# Reading a minibinder's interface with a bacterial TIR domain protein

Target, a TIR domain-containing protein from Pseudomonadota: MLYTSKRTVGELDLAELSLQGVILASGVGEKSAKFPCGGACARLPLVSQANPVLIFVTHCWENSDDYLRVFEYLESQRNFFYRNYSTPEQRPQGDKEALRESLRKQIAPSEAVIGLSSLFDAHQELLTFQLRFAQASHKPVILMKPFGARKDVPKALRDLANEVVDWDERALVDAIRRQARHEETTRWDTIEFKLD

Starting binder, 85 residues: GKKDEEFLEKAVKYKREFAKKFLAWQASSASSSEKEKMRDKAKKEGEAAAKELINLEKSSNFSEEMEIKAEDYINVLFANIYKLD

The binder's helix 3 lies against target R100, R104, F129, R132 and F133. Helix 1 reaches target V9, L17 and L24, while helix 2 meets target D95 and E97.

Every structure and outcome here is computed, so a prediction rather than an assay decides how each mutant fares. Mutations are always made in the incumbent, the best binder so far.

## K15I and F78V

Q: What follows from placing K15I in helix 1 and F78V in helix 3?

A: The mutant far outperforms the starting design in silico and becomes the incumbent. K15 packed on target L17 and hydrogen-bonded to its backbone, whereas I15 has no consistent partner in this shifted pose. V78 rests on target R104, as F78 did. A smaller side chain may let helix 3 settle better, but neither mutation can be credited alone.

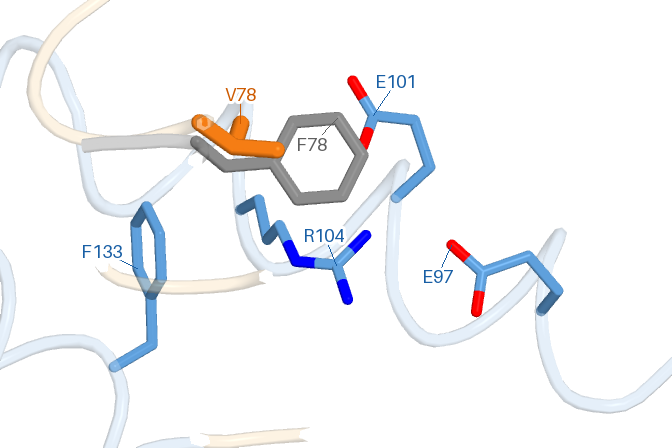
F78V beside target E97, E101, R104 and F133, with the old side chain gray, the new one orange and target residues blue. Dashes in these pictures mark polar contacts in a single prediction; the text goes by what most predictions agree on, which may be fewer bonds.

## E67Q and A79L

Q: How does helix 3 take E67Q together with A79L?

A: This pair underperforms badly in silico. Position 67 goes from no lasting contact to grazing target R100. L79 adds target A136 to alanine's partners, F133 and S137. The pose moves, and binder V76 gains target L17 while binder Y82 loses target F133. Leucine may be too bulky here, though its effect is not isolated.

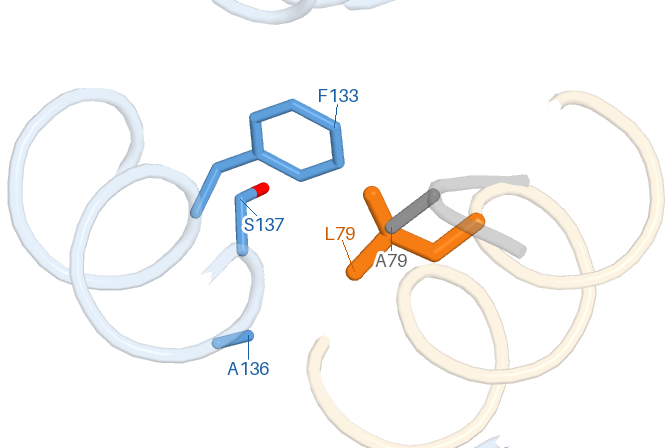
A79L with target F133, A136 and S137.

## E9D and Y73V

Q: What happens when E9D in helix 1 and Y73V in helix 3 shorten two side chains?

A: In silico, the mutant underperforms by a wide margin. D9 gives up glutamate's packing on target V9. Y73 covered target L14 and L17, but valine reaches only L17. The binder repositions, and new contacts, including a salt bridge from its E57 to target R100, do not appear to compensate.

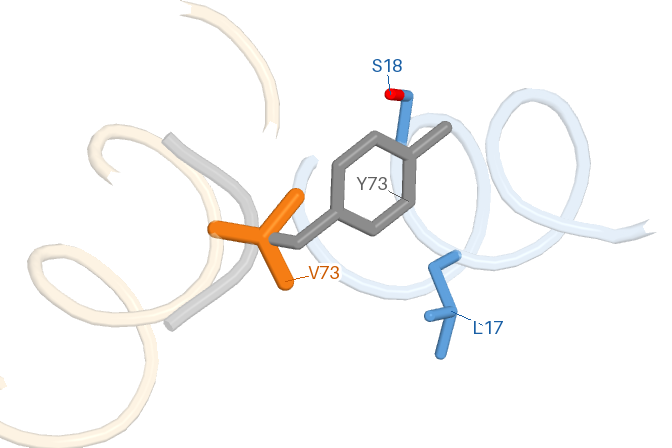
Y73V with target L17 and S18, the old binder laid onto the new pose.

## L8F and D72G

Q: What is the effect of L8F in helix 1 with D72G in helix 3?

A: The mutant roughly matches the incumbent in silico and is not kept. L8 skimmed target V9 and G10, and F8 skims target Y3. Glycine removes D72's salt bridge to target R132 and most of its contact with target L14. That bridge may be dispensable, unless F8 masks its loss.

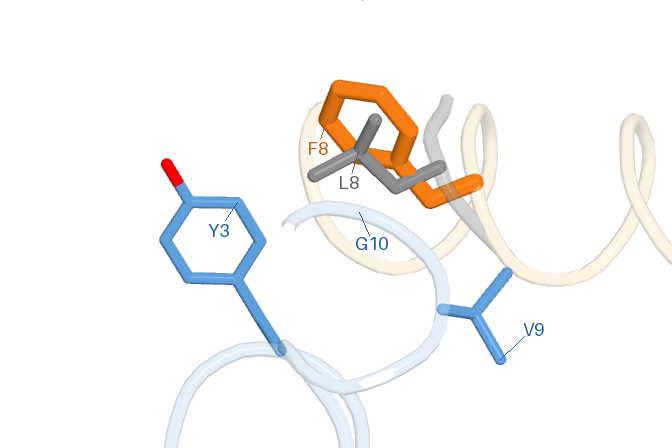
L8F near target Y3, V9 and G10.

## E71K and Y73H

Q: How do E71K and Y73H, both in helix 3, change the result?

A: Together they underperform heavily in silico. E71 formed a salt bridge with target R100; lysine puts a like charge beside that arginine, although it pairs with target E125. In the altered pose, H73 holds neither of tyrosine's partners, target L14 and L17. Charge repulsion and lost hydrophobic packing are both plausible causes.

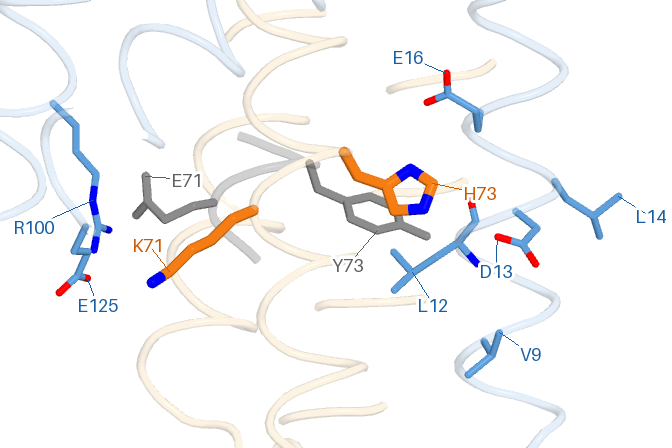
E71K and Y73H among target residues including L14, E16, R100 and E125.

## E9D

Q: What does E9D do by itself?

A: It is enough to make the binder underperform severely in silico. The shorter acid leaves target V9 and sits near the like charge of target E11. As the pose changes, binder V12 and Y73 both lose target L17, with Y73 turning to target E16. Glutamate's extra length may help seat helix 1. The earlier double mutant's loss therefore cannot simply be blamed on Y73V.

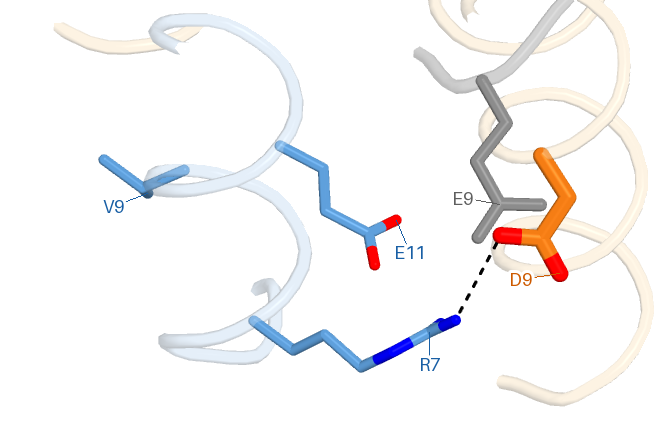
E9D near target R7, V9 and E11.

## K2E

Q: What comes of K2E, a charge reversal at the start of helix 1?

A: The mutant underperforms sharply in silico. Neither residue keeps a contact with the target, so local interactions do not explain this. The binder nevertheless moves: helix 1 picks up target R7, T8 and E11, while binder V12 and Y73 again let go of target L17.

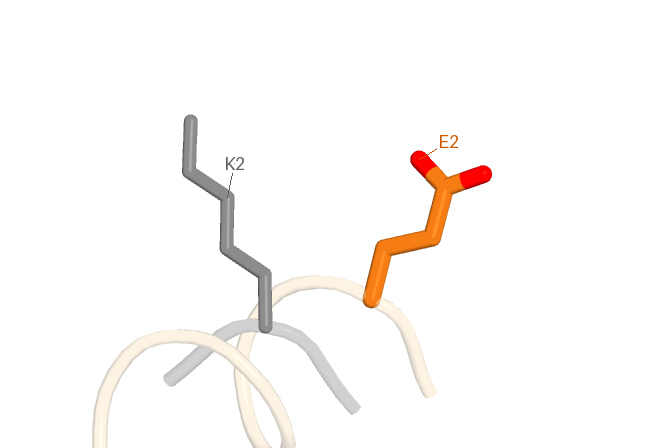
K2E, with no target residue close enough to be drawn.

## D72E and N80Q

Q: What results when D72E and N80Q each lengthen a helix 3 side chain by one carbon?

A: The mutant is about level with the incumbent in silico and is not adopted. E72 keeps aspartate's packing on target L14 but loses the bridge to target R132. N80 only brushed target S18, while Q80 hydrogen-bonds to the backbone of target L17 and packs on target L24. In the shifted pose, binder L23 and K83 also gain contacts. Gains and losses may cancel, but position 72 has now lost its bridge twice without a clear net cost.

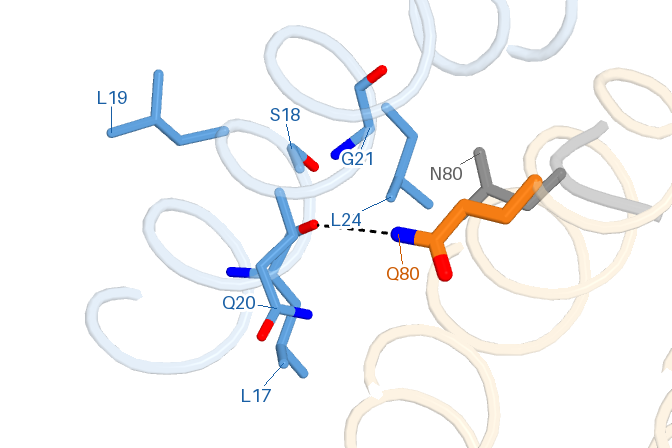
N80Q with target L17, S18, L19, Q20, G21 and L24.

## A27V and E67L

Q: How does the binder fare with A27V in helix 1 and E67L in helix 3?

A: It greatly underperforms the incumbent in silico. V27 reaches target V28, where alanine had no stable contact, and position 67 stays unengaged. Binder F22, Y73 and K83 gain contacts too, so the interface offers no clear explanation. Both mutants that replace E67 do poorly, but each carries a second mutation.

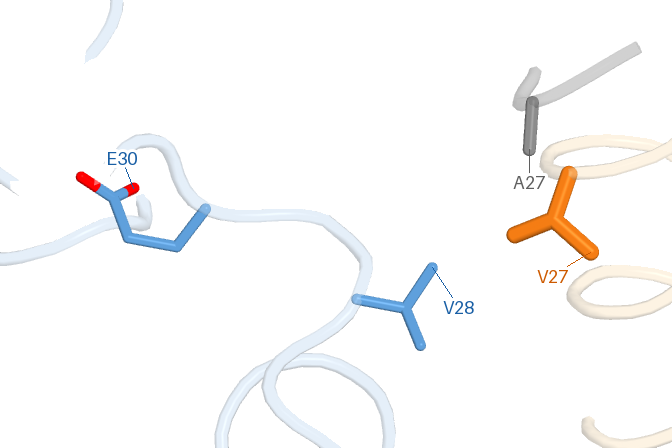
A27V near target V28 and E30.

## E9V

Q: What does E9V, a hydrophobic replacement in helix 1, achieve?

A: In silico it underperforms by a long way. The new valine does not retain glutamate's packing on target V9. Helix 1 moves toward target T8, E11 and A15, and binder V12 and Y73 lose target L17. Aspartate and valine are both shorter than glutamate, which suggests that reach matters, although K2E causes a similar slip without altering this position.

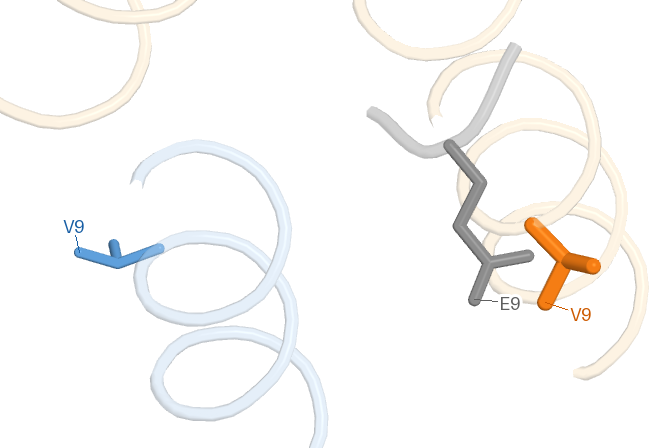
The binder's E9V beside the target's V9.

## Y73D

Q: What happens when Y73D exchanges an aromatic ring for an acid?

A: A large drop follows, with the mutant underperforming in silico. D73 abandons target L14 and L17 for L19, and the rearranged binder makes new contacts through its I15, F18 and E57. A small, charged side chain is probably a poor substitute for a ring covering two leucines.

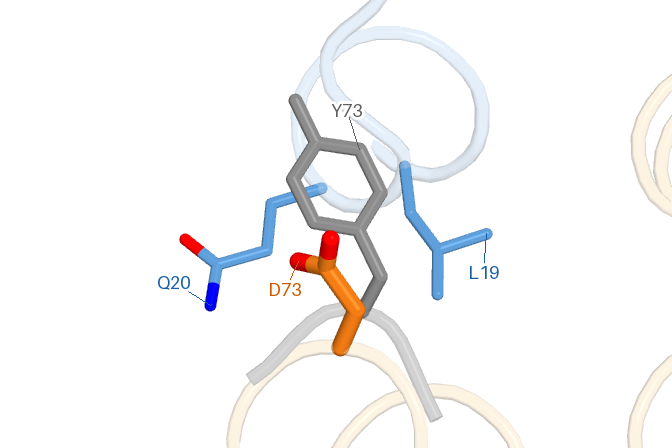
Y73D with target L19 and Q20, the old binder laid onto the new pose.

## Q26R

Q: What is the consequence of adding a positive charge to helix 1 through Q26R?

A: The mutant underperforms substantially in silico. Q26 had no regular partner, and arginine merely grazes target S26 and G27. Such faint contacts do not account for the loss.

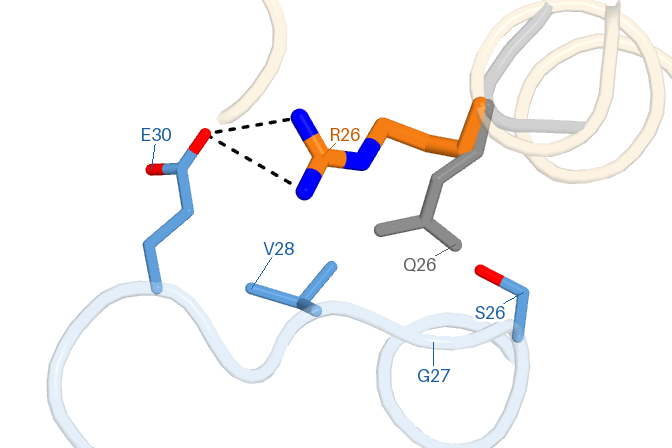
Q26R near target S26, G27, V28 and E30, the old binder laid onto the new pose.

## N75W

Q: How does N75W in the middle of helix 3 turn out?

A: It underperforms drastically in silico. N75 hydrogen-bonded to target R104 and packed on target F133. The mutant's placement is too uncertain to read contacts from. Tryptophan likely crowds a space suited to a small amide, and it lacks asparagine's oxygen for accepting the hydrogen bond.

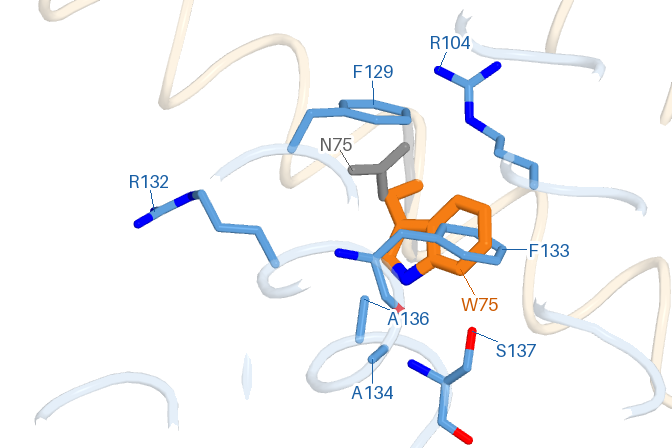
N75W among target residues including R104, F129, R132 and F133, the mutant laid onto the earlier design's pose.

## I74Q

Q: What does the polar substitution I74Q do in helix 3?

A: The mutant falls far behind, underperforming in silico. I74 only just reached target R104, yet with glutamine no reliable binding position emerges. That light contact explains little; isoleucine may instead support the binder's own helical packing.

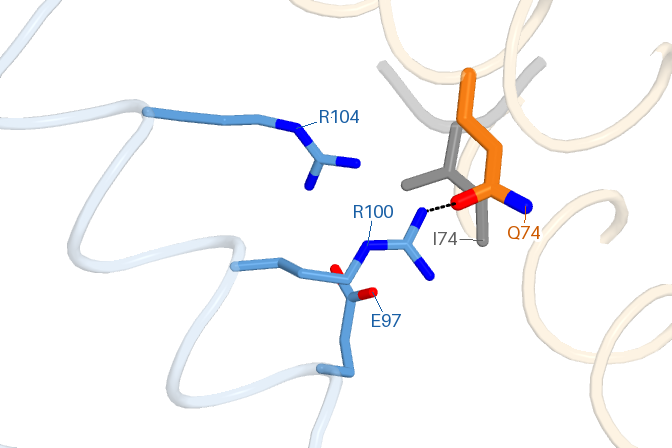
I74Q near target E97, R100 and R104.

## R16Q and Y73W

Q: What is the outcome of R16Q in helix 1 with another aromatic, Y73W, in helix 3?

A: The mutant underperforms in silico, plainly but not severely. Position 16 trades a glancing contact with target L12 for one with target Y3. W73 packs on target L12 and A15 in place of L14 and L17. The pose shifts, with binder V12 losing target L17 and binder L23 gaining target V22. A large ring may preserve some useful packing, though R16Q clouds the comparison. No replacement tried for Y73 holds both leucines.

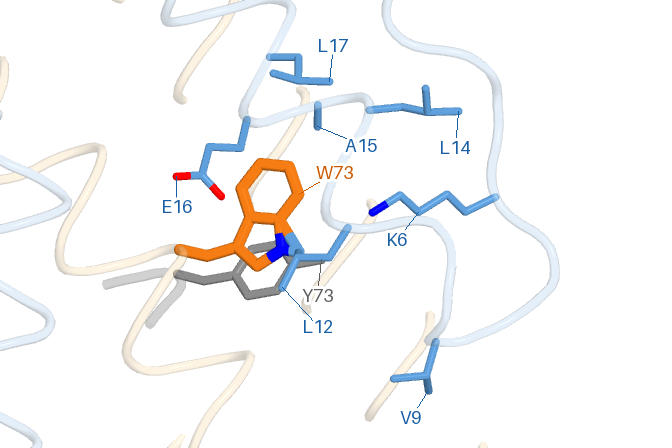
Y73W among target residues including L12, L14, A15 and L17.

## Y82V

Q: What follows when Y82V shrinks a side chain near the end of helix 3?

A: Against the incumbent, it underperforms enormously in silico. Y82 hydrogen-bonded to target E101 and packed on target R104, K105, A108 and F133. The mutant has no dependable predicted pose. Valine has neither the reach nor the hydroxyl, so the binder probably loses an anchor.

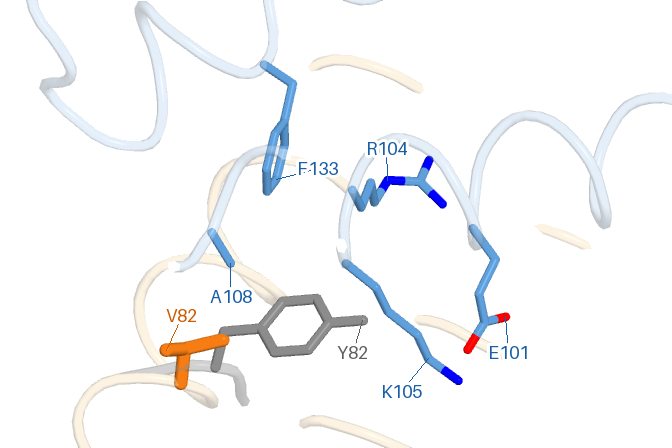
Y82V with target E101, R104, K105, A108 and F133.

## K83Q

Q: How does K83Q, which removes a charge from the end of helix 3, compare?

A: It clearly outperforms the incumbent in silico and replaces it. K83 hovered at the edge of target S137 and H138, whereas Q83 packs on target L19. Binder N80 also gains a hydrogen bond to that leucine's backbone. A neutral amide may sit more comfortably beside this hydrophobic residue.

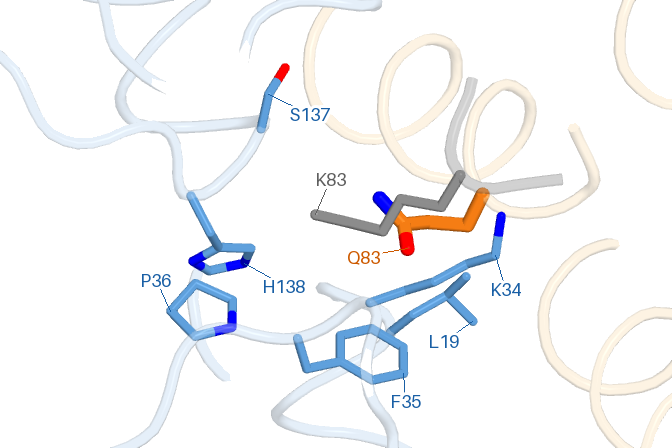
K83Q among target residues including L19, S137 and H138.

## What this target wants from a binder

The best design carries K15I, F78V and K83Q. It far outperforms the start in silico and has a confidently predicted interface.

Final binder: GKKDEEFLEKAVKYIREFAKKFLAWQASSASSSEKEKMRDKAKKEGEAAAKELINLEKSSNFSEEMEIKAEDYINVLVANIYQLD

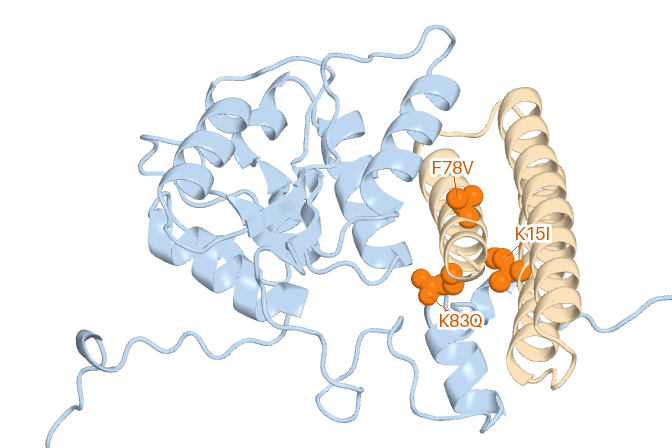
The whole final complex, target pale blue and binder pale orange, with side chains that differ from the start as orange spheres.

The predictions favor hydrophobic cover for target L14 and L17. Binder Y73 and V76 span both, and in the final model binder V12 and I15 also meet L17. Beside this patch, the neutral amides of binder N80 and Q83 engage target L19.

Around target R104 and F133, they favor a small polar residue at binder position 75 and a tyrosine at 82, with compact V78 and A79 between them, although those two are never tested alone. Binder E71 and K58 supply opposite charges for target R100 and D95. Binder D72's bridge to target R132 appears more negotiable.

The predictions argue against replacing binder Y73 or Y82, enlarging N75, making I74 polar, shortening E9 or shifting the binder off target L17. They also disfavor K2E and Q26R, so a position with little target contact is not necessarily free to change.